The target was an SseB N-terminal domain-containing protein from Desulfuromonadaceae: MSQLDQALEACLQDPTKQEDYYRLILNSDFYIPLQEDDSETPMKERDEVLPLIVQNEEKPYLLLFDSEERLNEWAKQPTHFAILTGLAAADLSPPALHWAVNLGGKFVKEFVPDEIAHLKELATEEEPSD

The starting binder was a nanobody of 119 residues: EVQLQESGGGLVQAGGSLRLSCAASGRTSSTYDMGWFRQAPGKEREFVAEINWQLGRTYYADSVKGRFTISRDNAKNTVYLQMNSLKPEDTAVYYCAAIPFLGSPYDYWGQGTQVTVSS

The two are predicted to dock like this:
């Protein structure tokens, strides 16, 4: 069990630990699969890389994995990824985006847009003078 | 809840072909990965093939690579296993499985379909 799995389990058993879980999410590194491109332009010649966005029931999801191993287990093959903190992922998330953290595992967690907005608010409240 | 129904099993001579189908019903809009497993008598269930719908990637056990092809018809919520160049060691009960989006791995299994390959 990862640190995130333990925190999620604790939060499910005791709702007063939810804010601790959110802080851990903000400060954790995530492996985020990238959109693969079959164009003739190699990725090293591009200024940007785009995250993979998947659709489920017409909702867009960003996929976040707390390890490369978990990402590759879901993807079934090694795949390209970026590493972002939860804070960085939240900052780049448009208002309608959902997250699926550790998809395909026992401790998968969905973040709905309101939860992601709350993560952004929580981060600004804790960094008043940086 | 997802319900899975396999079909297409039977008796075939070595070197022959069969196509298995697995129809999914219920909350199928949240099912993203589907695969095939098999179990020969007295052996543990083993992985055969899987398709990751989101990435369009397929994955095969080494023992079937090049002979079996998994595919999916999203409109019919059906996954197929085309089995070519069949061998007696392919004899088993074949199960399909589904891994729902946001669900636990391998939560849903079909009842199985028998494939028997005679020499």
């Amino acid at each position: 069990m990862s640190q995130l799995d333990q925190a999620l389990e604790a939060c499910l058993q005791d709702p007063t630990k939810q804010e601790d879980y959110y802080r851990l999410i903000l400060n954790s590194d995530f492996y985020i699969p990238l959109q693969e491109d079959d164009s003739e332009t190699p990725m090293k010649e591009r200024d940007e890389v785009l995250p993979l966005i998947v659709q489920n029931e017409e909702k867009p999801y960003l996929l976040l994995f707390d390890s490369e191993e978990r990402l590759n287990e879901w993807a079934k093959q090694p795949t390209h990824f970026a590493i972002l903190t939860g804070l960085a992922a939240a900052d780049l998330s448009p208002p309608a985006l959902h997250w699926a953290v550790n998809l395909g595992g026992k401790f998968v967690k969905e973040f709905v847009p309101d939860e992601i907005a709350h993560l952004k608010e929580l981060a600004t409240e804790e960094e008043p003078s940086d | 809840e997802v319900q899975l129904q396999e079909s297409g099993g039977g008796l075939v001579q070595a070197g022959g072909s069969l196509r298995l189908s697995c129809a999914a019903s219920g909350r199928t809009s949240s099912t993203y990965d589907m695969g095939w497993f098999r179990q020969a008598p007295g052996k543990e269930r083993e992985f055969v093939a899987e398709i990751n719908w989101q990435l369009g990637r397929t994955y095969y056990a080494d023992s079937v690579k090049g002979r079996f092809t998994i595919s999916r018809d999203n409109a019919k919520n059906t996954v197929y296993l085309q089995m070519n160049s069949l061998k007696p060691e392919d004899t088993a009960v074949y199960y399909c499985a589904a891994i729902p989006f946001l669900g636990s791995p391998y939560d849903y299994w079909g009842q199985g379909t028998q494939v028997t390959v005679s020499s």

The site comprised the target's helical Trp74 and Ala75, strand residues Val54, Asn56, Tyr61, Ala100 and Glu110, and loop residues Leu52, Glu57, Lys76, Gln77, Leu103 to Lys106 and Val108. Numbering runs sequentially along each chain, without an antibody scheme. All structures and binding effects here, however plausible, were computed and not measured. Each step altered the incumbent, the best design so far, and was judged against it.

## Step 1: Arg57Ser

The first replacement was Arg57Ser in the binder's CDR2. The arginine had no assignable contacts, because the starting complex could not be modelled reliably. The change was predicted to be very helpful and gave a new incumbent. Ser57 hydrogen-bonded to the backbone of target Ala75 and rested against target Lys76 and Gln77. A short hydroxyl side chain probably fitted where a long, positive one could not.

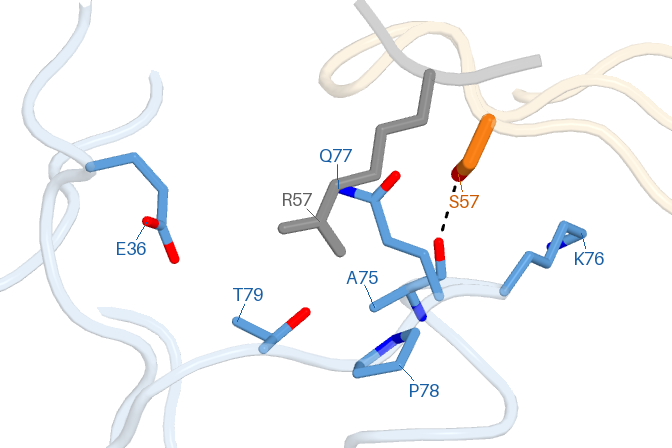
Arg57Ser near target Ala75, Lys76 and Gln77, with the old side chain gray, the new one orange and target residues blue. Each close-up shows one of several predicted models, with close polar atoms joined by dashes; the text follows the consensus of the predictions, so the two can differ.

## Step 2: Tyr59Ile/Ser104Thr/Pro105Tyr

Binder Tyr59, in CDR2, lay against target Lys76. In CDR3, Ser104 had no lasting contact and Pro105 touched target Gly105. Replacing all three was expected to enhance affinity greatly, and they were carried forward. Ile59 kept the contact with Lys76, and Tyr105 only grazed target Lys106. Thr104 hydrogen-bonded to the target's Gly105 backbone and packed against Gly105 and Lys106. That new anchor may have contributed, but no replacement could be credited separately.

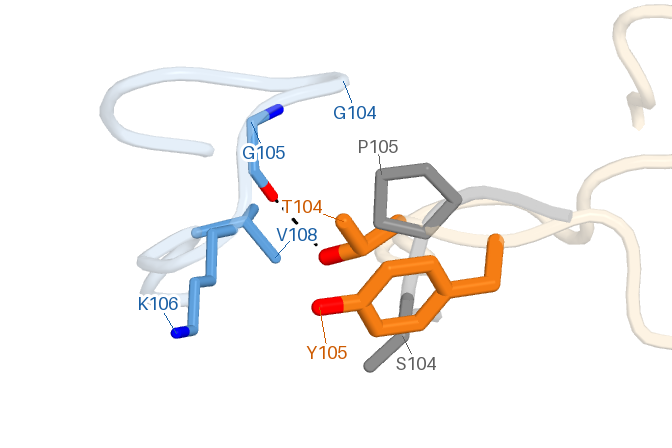
Ser104Thr and Pro105Tyr beside target Gly104, Gly105, Lys106 and Val108.

## Step 3: Phe101Asn

Phe101 in the binder's CDR3 sat against target Val54, Asn56, Tyr61 and Leu103. Asparagine here was predicted to destabilize the complex severely and was rejected. No reliable binding mode remained. A small amide presumably could not cover this largely hydrophobic patch as the aromatic ring had.

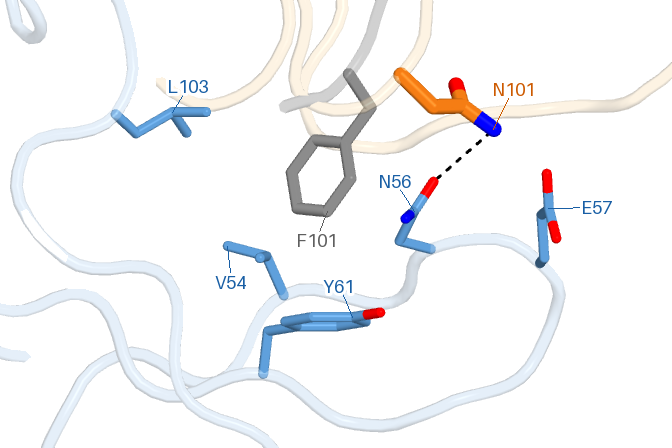
Phe101Asn with target Val54, Asn56, Tyr61 and Leu103.

## Step 4: Tyr32Leu

Tyr32 in the binder's CDR1 made no consistent contact with the target. Its replacement by leucine was predicted to be helpful and joined the incumbent. Leu32 packed against target Leu103, although binder Ser29 lost a backbone hydrogen bond with target Glu57, and binder Thr31 lost its bonds to target Asn56. The added nonpolar contact apparently outweighed these exposed polar ones.

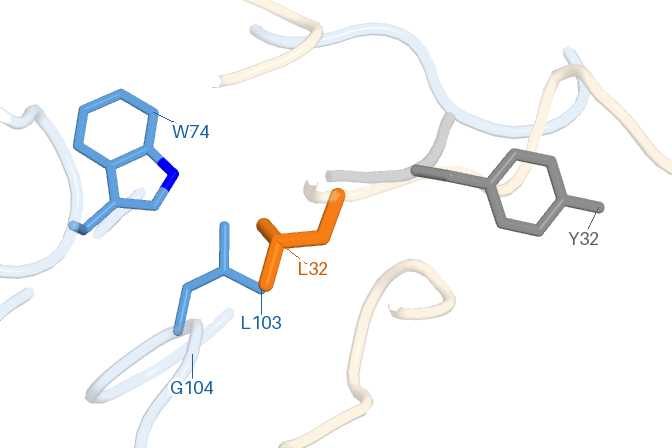
Tyr32Leu near target Trp74, Leu103 and Gly104.

## Step 5: Ser57Glu

Binder Ser57 bonded to the target's Ala75 backbone and touched Lys76 and Gln77. With glutamate, affinity was expected to fall sharply, so serine stayed. Glu57 of the binder bonded to and packed against target Gln77 alone, forming no salt bridge with Lys76. The longer side chain seemed to overshoot the backbone that serine reached.

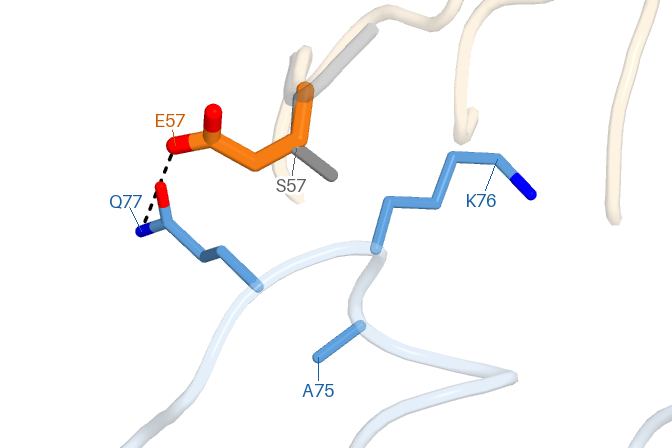
Ser57Glu beside target Ala75, Lys76 and Gln77.

## Step 6: Arg27Asn/Asn52Ala/Ser57Gln

The binder's Arg27, in CDR1, formed a salt bridge with target Glu57, while Asn52 and Ser57, in CDR2, bonded to the backbone of target Trp74 and Ala75, respectively. The triple replacement was predicted to be very harmful and was dropped. The complex could no longer be placed with confidence. Disturbing three polar anchors at once was the likely cause, though their individual shares were unknown.

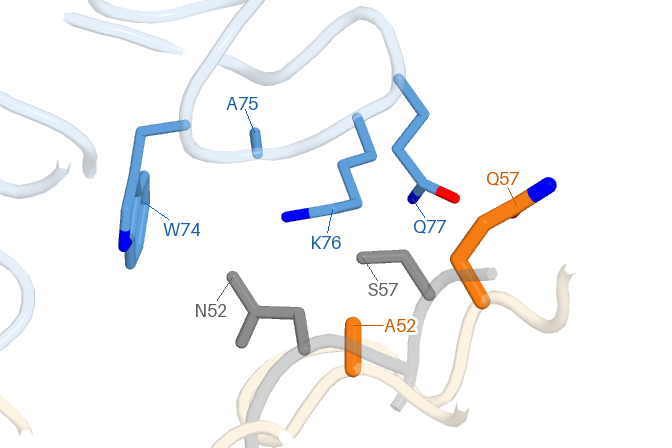
Asn52Ala and Ser57Gln near target Trp74, Ala75, Lys76 and Gln77.

## Step 7: Thr104Asn

Binder Thr104 bonded to the target's Gly105 backbone and packed against Gly105 and Lys106. Asparagine was predicted to be harmless but no better, and the incumbent stood. Asn104 bonded to the backbone of both residues while packing only against Gly105. The extra bond may have offset the lost packing.

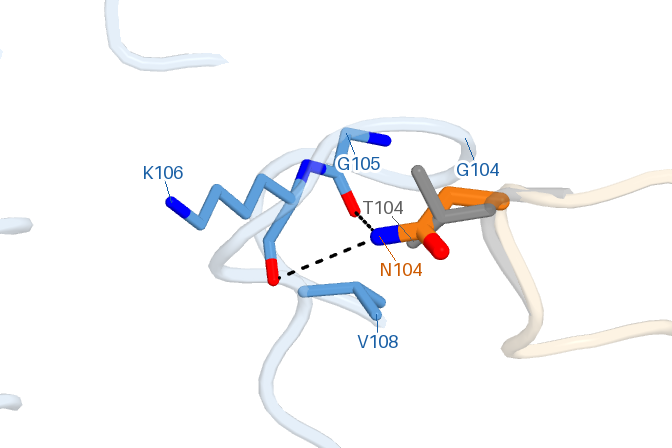
Thr104Asn along target Gly104, Gly105 and Lys106.

## Step 8: Ser57Trp

Here tryptophan replaced binder Ser57, the hydrogen-bond partner of the target's Ala75 backbone. A large destabilization was predicted, and serine was retained. Trp57 lay against target Ala75, Lys76 and Gln77 but made no hydrogen bond. As with glutamate, a bigger side chain apparently could not make up for the backbone bond.

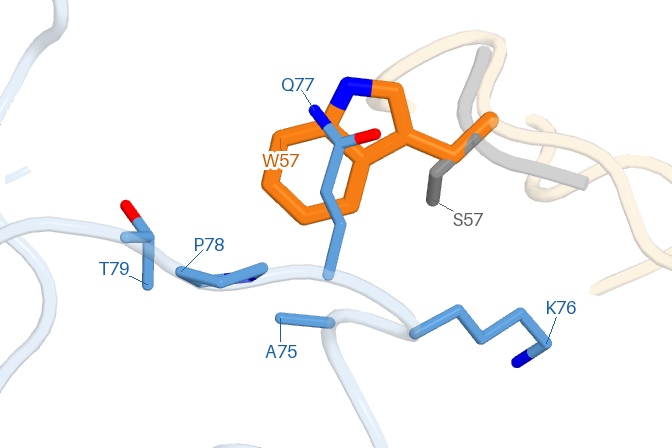
Ser57Trp with target Ala75 to Thr79.

## Step 9: Gly103Leu/Thr104Asn/Tyr105Leu

In the binder's CDR3, Gly103 brushed target Gly104, Thr104 bonded to target Gly105, and Tyr105 skimmed target Lys106. This set was expected to reduce affinity and was not kept. Binder Leu103 gained nothing, Leu105 had no stable contact, and Asn104 touched Gly105 without bonding, although binder Leu102 now met target Tyr61. Since Thr104Asn alone had been tolerated, one or both leucine replacements may have shifted the loop.

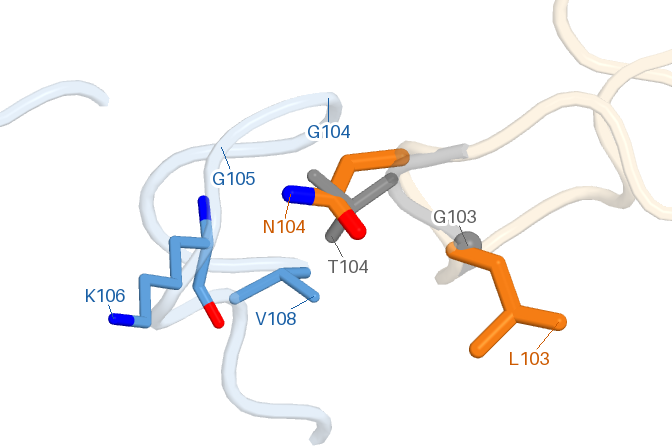
Gly103Leu and Thr104Asn near target Gly104, Gly105 and Lys106.

## Step 10: Asp33His

Asp33 in the binder's CDR1 formed a salt bridge with target Lys76. Histidine was predicted to be harmful, leaving the incumbent in place. His33 still hydrogen-bonded to the lysine, but a mostly neutral ring probably held its positive charge less well than a carboxylate.

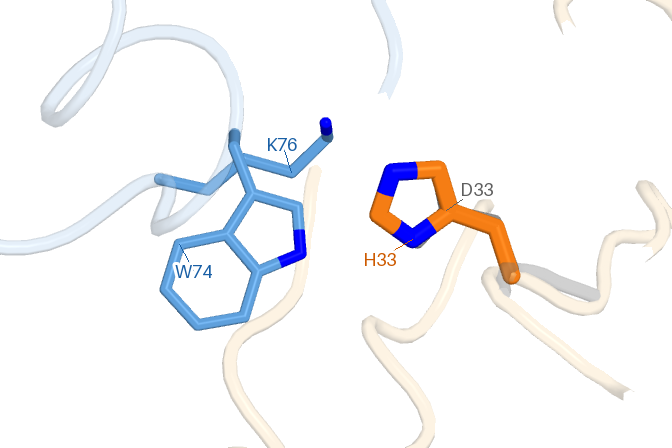
Asp33His with target Trp74 and Lys76.

## Step 11: Ser30Asn/Leu102Ile/Tyr105Asn

Binder Ser30, in CDR1, bonded to target Asn56 and Glu57, Leu102 packed against target Glu110, and Tyr105 lightly touched target Lys106. Together the replacements were expected to reduce affinity greatly, and they were discarded. Asn30 engaged only Glu57, Ile102 moved to target Val108, and Asn105 made no lasting contact. Binder Thr104 also lost its bond to target Gly105. The damage may therefore have been spread over both loops.

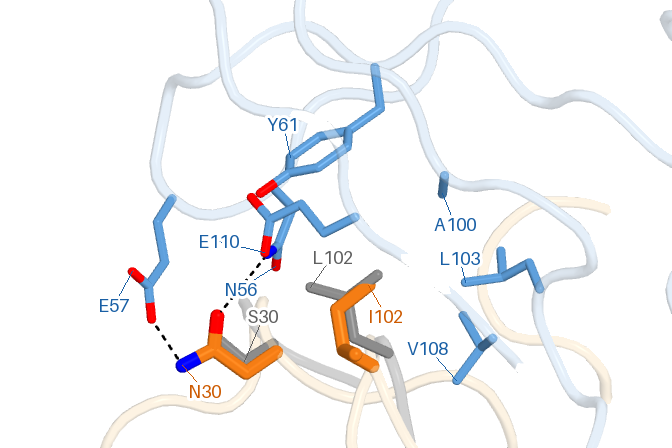
Ser30Asn and Leu102Ile with target Asn56, Glu57, Val108 and Glu110.

## Step 12: Leu32Glu/Ser57Ala/Gly103Arg

On the binder, Leu32 packed against target Leu103, Ser57 bonded to target Ala75, and Gly103 grazed target Gly104. The combination was predicted to destabilize the complex strongly and was set aside. Glu32 bonded to target Trp74 and touched it and Leu103, Arg103 still only grazed Gly104, and binder Leu102 gained contact with target Tyr61. Ala57 kept its packing but lacked the backbone bond. That loss and a charge beside nonpolar residues were both plausible causes, neither tested alone.

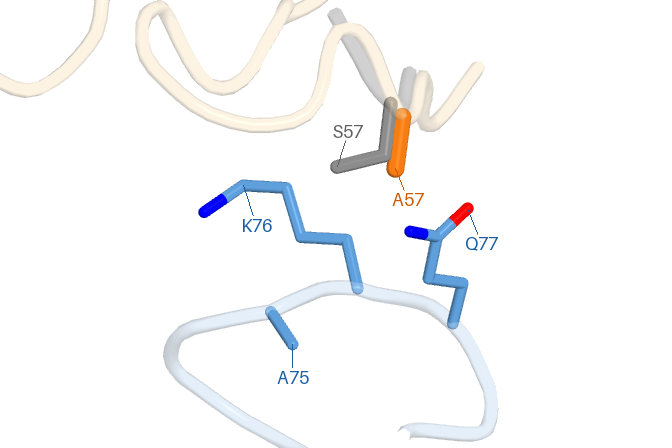
Ser57Ala beside target Ala75, Lys76 and Gln77.

## Step 13: Leu55Ala

Leu55 in the binder's CDR2 rested on target Trp74 and Ala75. Shortening it to alanine was predicted to be very harmful, so leucine remained. Ala55 made only glancing contact with target Ala75 and Gln77. A methyl group was probably too short to cover the tryptophan.

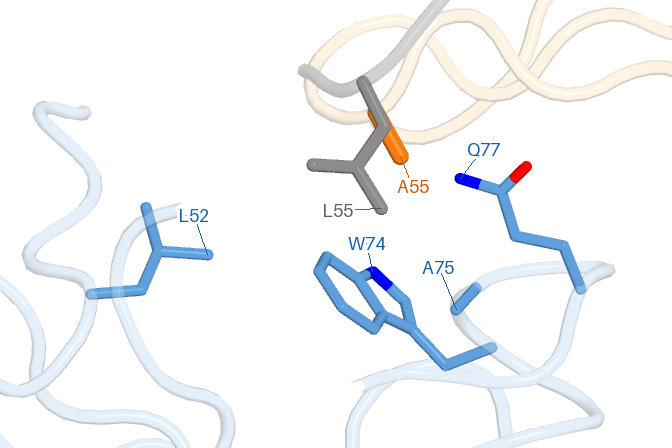
Leu55Ala near target Leu52, Trp74, Ala75 and Gln77.

## Step 14: Asp33Asn

Asparagine replaced binder Asp33, the salt-bridge partner of target Lys76. Affinity was expected to drop, and the incumbent held. Asn33 scarcely reached the lysine. Because the amide kept aspartate's shape, this result and the histidine one both pointed to the negative charge as what mattered.

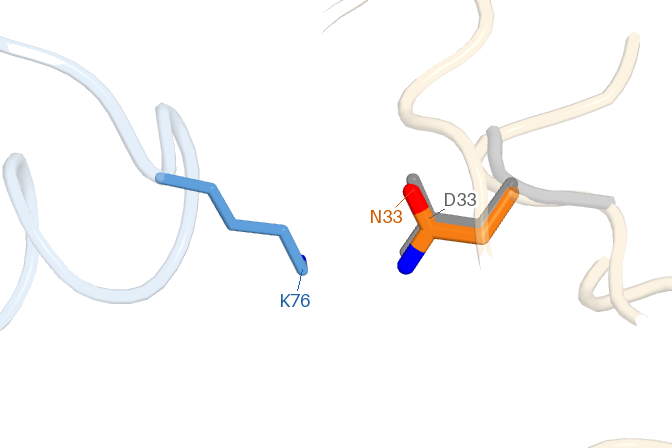
Asp33Asn opposite target Lys76.

## Step 15: Ser29His

Ser29 in the binder's CDR1 made only faint contact with target Asn56 and Glu57. Histidine was predicted to leave affinity essentially unchanged and was not adopted. His29 packed against Glu57, but this contact, probably at the rim of the interface, seemed to add little.

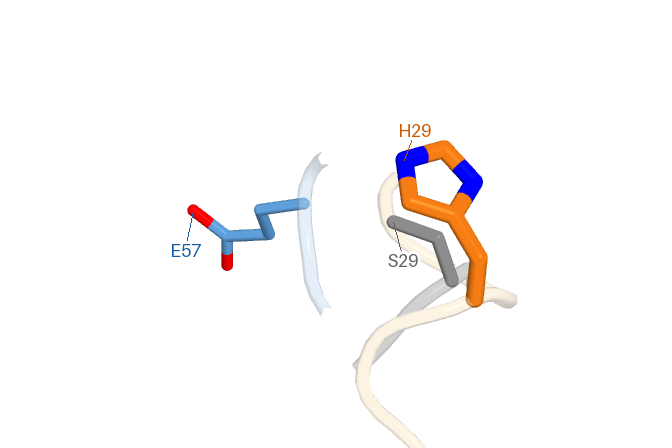
Ser29His beside target Glu57.

## The resulting design

The best design overall carried Tyr32Leu/Arg57Ser/Tyr59Ile/Ser104Thr/Pro105Tyr. It had a confidently modelled interface and was predicted to bind far better than the starting nanobody.

Its sequence was: EVQLQESGGGLVQAGGSLRLSCAASGRTSSTLDMGWFRQAPGKEREFVAEINWQLGSTIYADSVKGRFTISRDNAKNTVYLQMNSLKPEDTAVYYCAAIPFLGTYYDYWGQGTQVTVSS

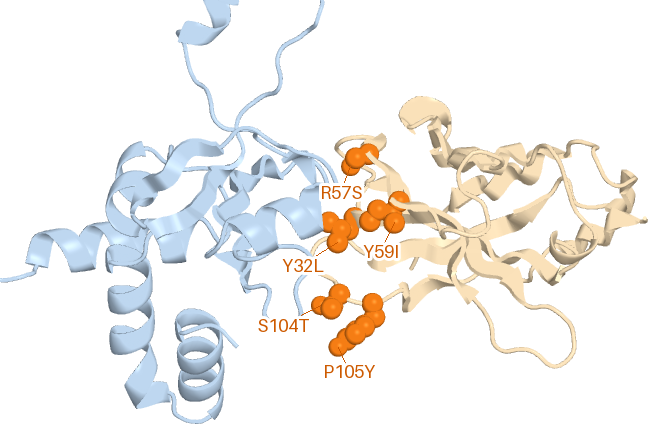
The whole final complex, with the target pale blue, the binder pale orange and side chains that differ from the start as orange spheres.

The predictions favored nonpolar cover in two places: the binder's aromatic Phe101 and aliphatic Leu32 on the patch around target Leu103, and binder Leu55 on target Trp74 and Ala75. They also favored negative charge at binder position 33, facing target Lys76, which binder Glu50 also bridged and Ile59 packed against.

Short polar side chains suited the target's exposed backbone: serine at binder position 57 for Ala75, and threonine or asparagine at 104 for Gly105. Binder Arg27, Ser30 and Asn52 supplied further polar contacts but were never changed alone, while position 29 accepted serine or histidine. The predictions argued against long or bulky residues at binder position 57, trimming Leu55, making position 101 small and polar, and neutralizing Asp33.